User: The target is a bacterial 4-carboxymuconolactone decarboxylase: MSDEQFDKGLAMRKQVMGEDFVERAYAGVTDFTAPLQHHITRNAWGEVWQRPGLDLKTRSLVTVAMLTALGKQNELKGHLRGALNNGATLQEIQEVLLHATIYCGVPAAVEAFRSAAEVLPQTET

The starting binder is a nanobody: QLQLVESGGGLVQAGGSMRLSCAASRNIRDDLMGWHRQAPGKQRELVAKIYGDAPNYADSVKGRFTISRDNTKNTVYLQMNSLKVEDTAVYYCAAYDGYTREKYWGQGTQVTVSS

Where is the site?

Reply: It is mostly helical, including target F6, L10, Y26 and A34 to H38, with a loop at V29 to D31. Numbering is sequential along each chain, without an antibody scheme. All structures and outcomes here are computed, not measured.

User: In CDR1, D30 touches target F6 and hydrogen-bonds to H38. In CDR3, Y96 lies against target D31, A34 and P35. Good or bad for binding: D30N with Y96L?

Reply: Bad, by prediction. The binder cannot be placed reliably, and the two effects cannot be separated. The starting design remains the current lead.

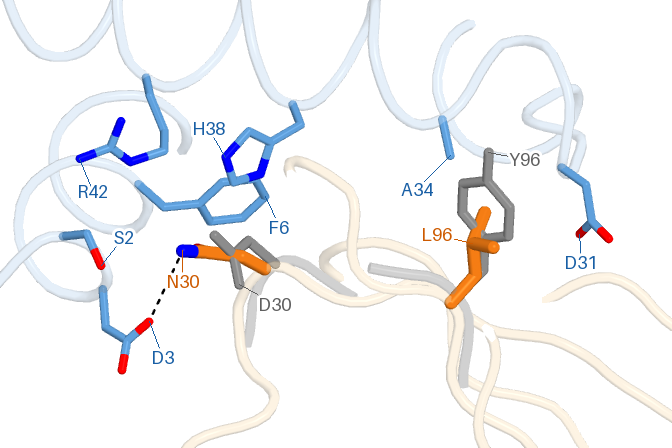
D30N and Y96L near target F6, D31 and H38, with old side chains gray, new ones orange and target residues blue. These views use one predicted model apiece and draw its polar contacts as dashes; only those that persist from model to model count as bonds in the text.

User: Y96 also hydrogen-bonds to the backbone of target D31. How does Y96A alone alter the interaction?

Reply: The predicted interaction is greatly diminished, with no dependable pose. Alanine is probably too small to cover the patch under the ring.

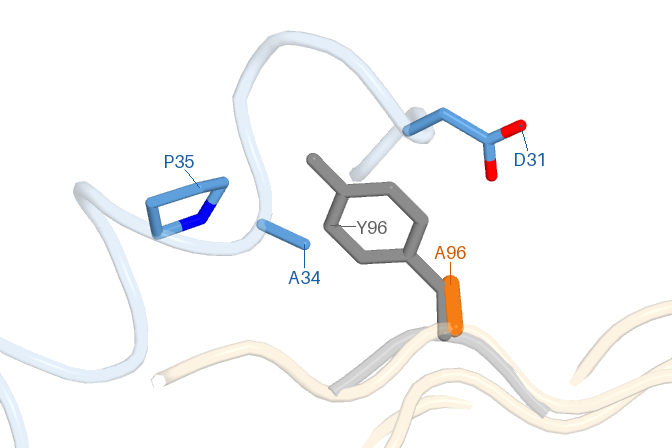
Y96A beside target D31, A34 and P35.

User: Y51 in CDR2 contacts target F6, Y26, V29 and Q37, while G98 in CDR3 grazes target A34, P35 and H38. Does Y51R with G98N leave affinity intact?

Reply: No, predicted affinity drops sharply, and the new contacts are uncertain. Charge in a largely nonpolar patch or crowding at the glycine could be responsible.

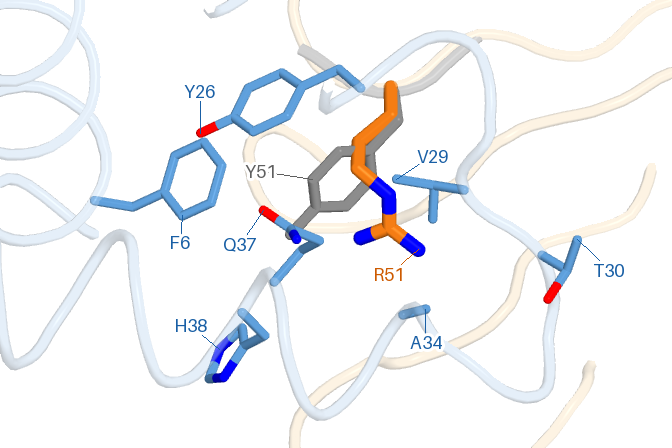
Y51R laid onto the current lead's pose, near target F6, Y26 and V29.

User: Good or bad for binding: Y51K alone, in that same patch?

Reply: Very bad in the prediction, which finds no convincing placement. Lysine likely makes a poor substitute for a broad ring among aromatic and aliphatic neighbors.

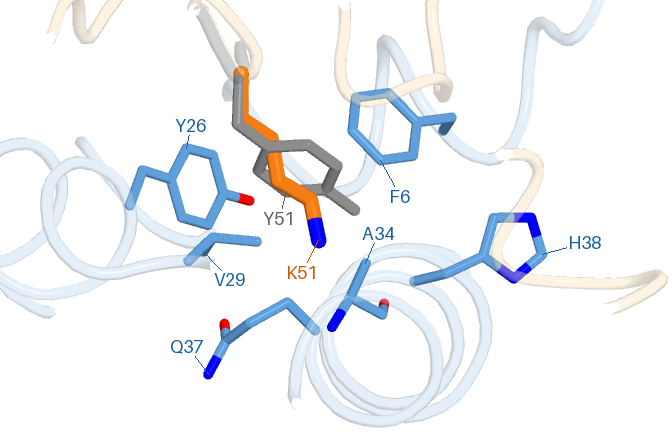
Y51K laid onto the current lead's pose, near target Y26, V29 and Q37.

User: In CDR2, K49 hydrogen-bonds to the backbone of target V29, and A54 rests against target E23 and Y26. How does K49M with A54M alter the interaction?

Reply: The modelled interaction is much weaker and its geometry unclear. Methionine cannot donate lysine's hydrogen bond and may be too bulky in place of alanine; either could matter.

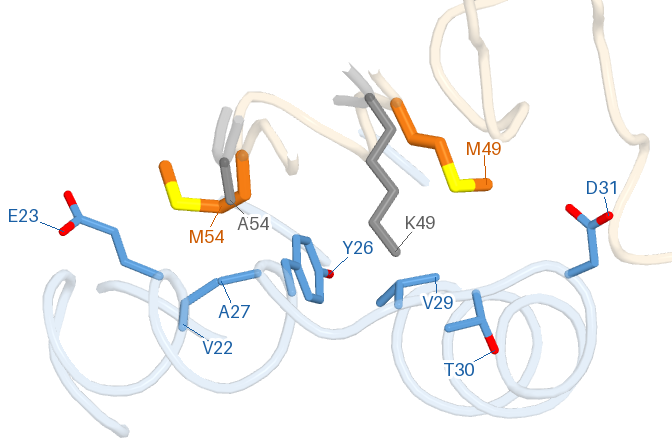
A54M and K49M near target E23, Y26 and V29.

User: Binder D30 sits near the like-charged target D3, and G98 skims target H38. Does D30R with G98K leave affinity intact?

Reply: No, expected affinity falls steeply, with no trustworthy pose. Two long, positive side chains may crowd the area around target H38, outweighing any attraction to D3.

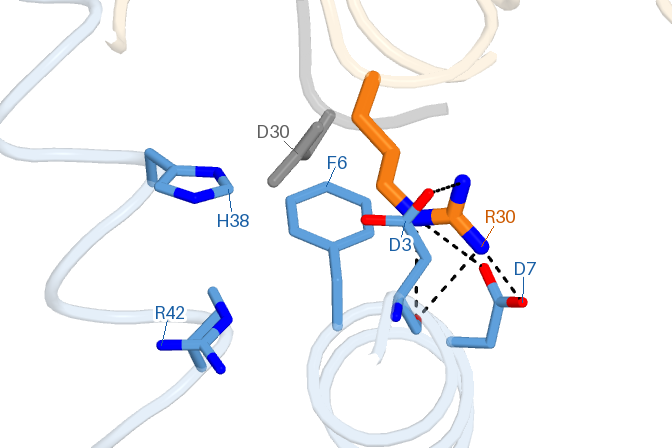
D30R near target D3, F6, H38 and R42.

User: L32 in CDR1 leans on target V29 and T30. Good or bad for binding: L32K?

Reply: Predicted to be very bad. The contacts are unresolved, but a charged side chain plausibly spoils a nonpolar fit against the loop.

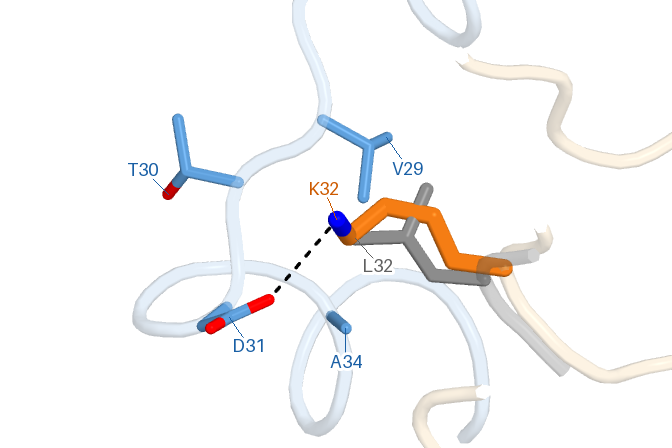
L32K beside target V29, T30 and D31.

User: Y51 also hydrogen-bonds to the backbone of target H38. How does the uncharged Y51M alter the interaction?

Reply: The computed interaction is greatly diminished, and the binder's position is uncertain. Since methionine fails as lysine does, the ring's shape probably matters beyond hydrophobicity.

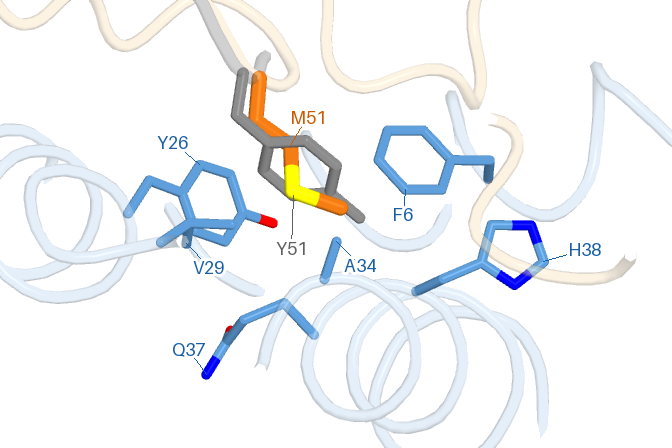
Y51M among target F6, Y26, V29 and H38.

User: L32 meets target V29 and T30, while P55 in CDR2 only brushes target A27. Does L32Y with P55L leave affinity intact?

Reply: No, predicted affinity drops heavily, with no clear arrangement. Tyrosine may be too large, or losing proline may reshape CDR2.

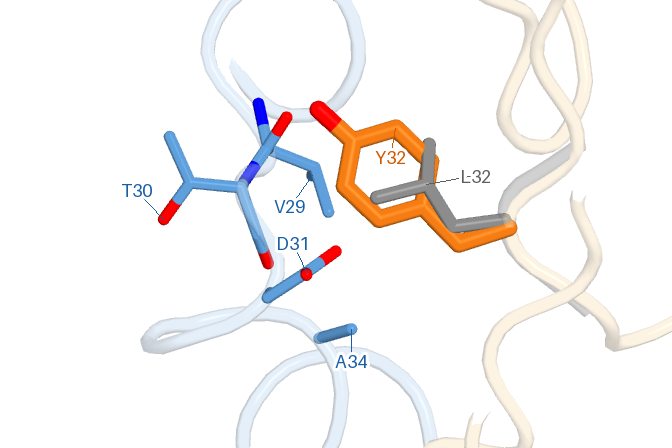
L32Y laid onto the current lead's pose, beside target V29 and T30.

User: Good or bad for binding: Y96D, replacing the ring against target D31, A34 and P35?

Reply: Very bad, as modelled, and no reliable pose emerges. Aspartate presumably gives up the packing and may also repel target D31.

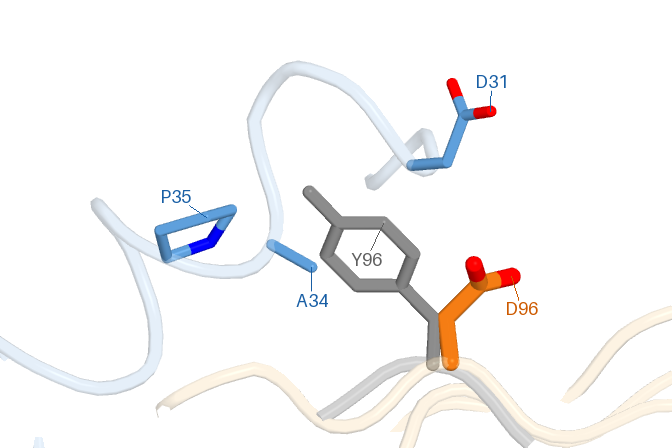
Y96D beside target D31, A34 and P35.

User: How does L32Q, replacing the leucine on target V29 and T30, alter the interaction?

Reply: The predicted interaction is far weaker, with its contacts undefined. Neutral glutamine fails too, suggesting that this spot needs leucine's nonpolar, branched shape.

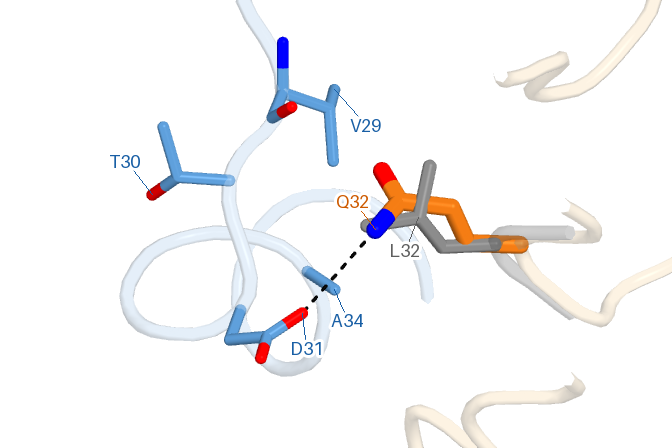
L32Q beside target V29, T30 and A34.

User: Y51 occupies the patch around target Y26, and D53 in CDR2 forms a salt bridge with target K14. Does Y51R with D53G leave affinity intact?

Reply: No, computed affinity falls sharply, and placement is unreliable. Losing the ring could suffice, so the salt bridge's value remains unknown.

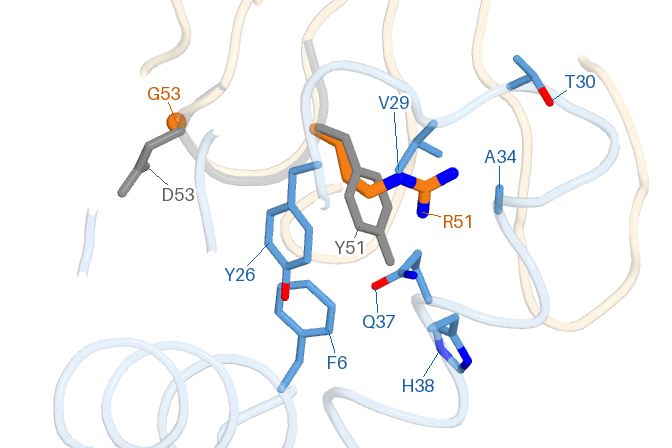
Y51R and D53G laid onto the current lead's pose, with target F6, Y26 and Q37.

User: Y96 and K103 in CDR3 both contact target D31, the lysine through a salt bridge. Good or bad for binding: Y96L with K103Y?

Reply: Bad, by prediction, with no settled pose. Both designs containing Y96L suffer less than Y96A or Y96D, hinting that leucine preserves some packing, though neither isolates it.

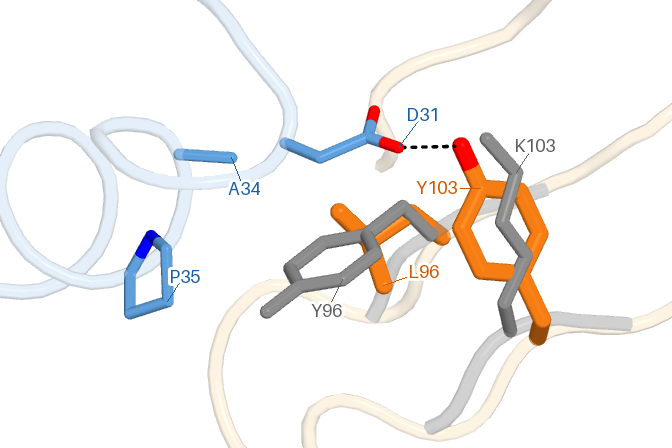
Y96L and K103Y near target D31, A34 and P35.

User: R29 in CDR1 lies against target D7 and forms a salt bridge with it. How does R29S alter the interaction?

Reply: It leaves the predicted strength about the same. Serine hydrogen-bonds to target D7, which may compensate for the lost bridge. The substitution is not kept, so the starting design is still the current lead.

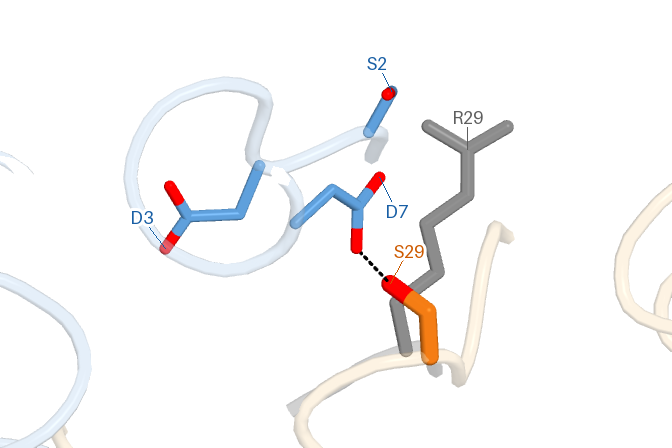
R29S near target S2, D3 and D7.

User: G98 makes only glancing contact with target A34, P35 and H38. Does G98T alone leave affinity intact?

Reply: No, predicted affinity drops greatly, without a credible pose. There is probably little room for a side chain against this helix, which also fits the designs containing G98N and G98K.

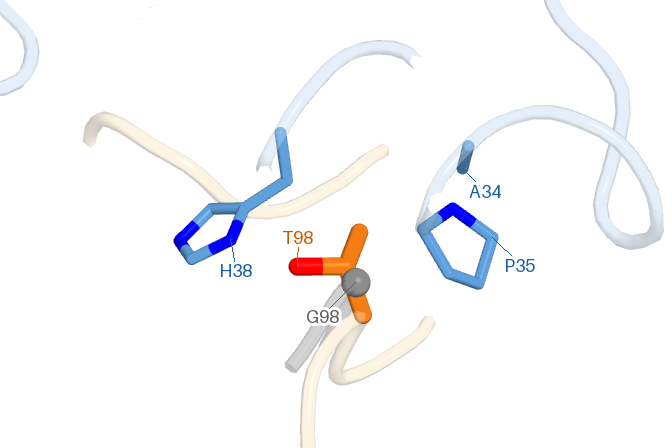
G98T beside target A34, P35 and H38.

User: Y96 covers target D31, A34 and P35, and R101 in CDR3 also touches that proline. Good or bad for binding: Y96F with R101E?

Reply: Good, by prediction, and this becomes the current lead. F96 keeps the packing without the backbone hydrogen bond, and E101 still touches target P35. The hydroxyl thus seems dispensable, but the contacts do not explain the gain, and neither substitution can be credited alone.

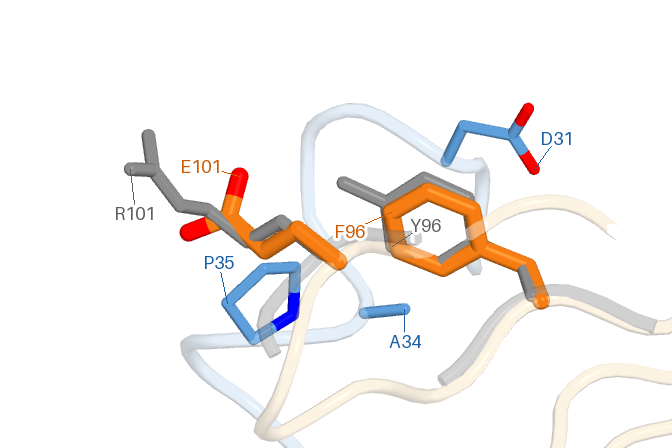
Y96F and R101E near target D31, A34 and P35.

User: G52 in CDR2 scarcely reaches target Y26, and Y99 in CDR3 rests on target H38. How does G52V with Y99R alter the interaction?

Reply: The modelled interaction is enhanced, and both join the current lead. V52 nestles against target F6, L10 and Y26, while R99 keeps the contact with target H38. Binder A54 gains contact with target A27, and Y51 loses its contact with target F6 and its hydrogen bond to H38. Valine plausibly fills a hydrophobic hollow, though its effect is not isolated.

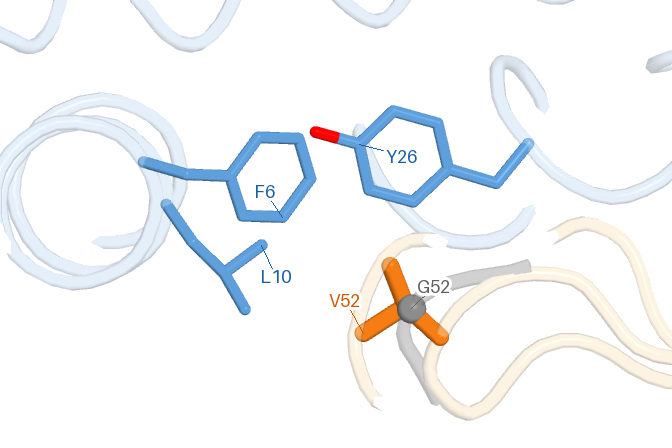
G52V among target F6, L10 and Y26.

User: Binder D30 touches target F6 and hydrogen-bonds to H38, close to the acidic D3. Does D30T leave affinity intact?

Reply: Predicted affinity actually increases, making this the current lead. Threonine keeps the contact with target F6 and loses those with H38. Relief of repulsion from target D3 may help. D30N and D30R also remove the negative charge, but their accompanying substitutions could mask any benefit.

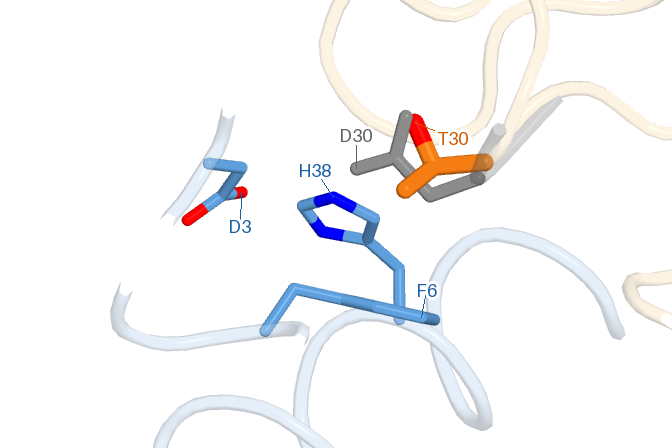
D30T near target D3, F6 and H38.

User: Which design is best overall?

Reply: The one carrying D30T, G52V, Y96F, Y99R and R101E. It is predicted to bind far better than the start, with moderate confidence in its interface.

Its sequence is: QLQLVESGGGLVQAGGSMRLSCAASRNIRTDLMGWHRQAPGKQRELVAKIYVDAPNYADSVKGRFTISRDNTKNTVYLQMNSLKVEDTAVYYCAAFDGRTEEKYWGQGTQVTVSS

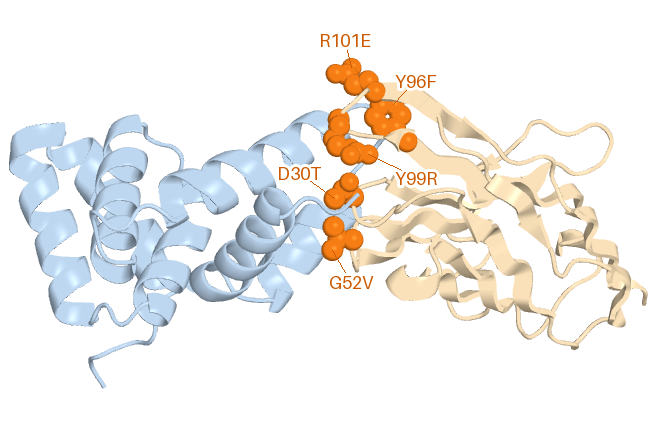
The final complex, with the target pale blue, the binder pale orange and side chains that differ from the start as orange spheres.

User: What does this target want from a binder?

Reply: The predictions favor closely fitted, largely nonpolar packing: an aromatic ring at binder position 51 against target Y26, V29 and Q37, another at 96 against target D31, A34 and P35, and leucine at 32 on the target loop. Glycine suits position 98. Near target F6 they favor compact, uncharged side chains: threonine at 30 and valine at 52, the latter seen only alongside Y99R.

The best design also retains hydrogen bonds from K49 and N56 to the target backbone, and salt bridges from R29, D53 and K103 to target D7, K14 and D31, respectively. Of these, only R29 is varied alone, and serine does about as well.

The predictions disfavor flexible or charged replacements for either ring, alanine at 96, polar side chains at 32 and added bulk at 98.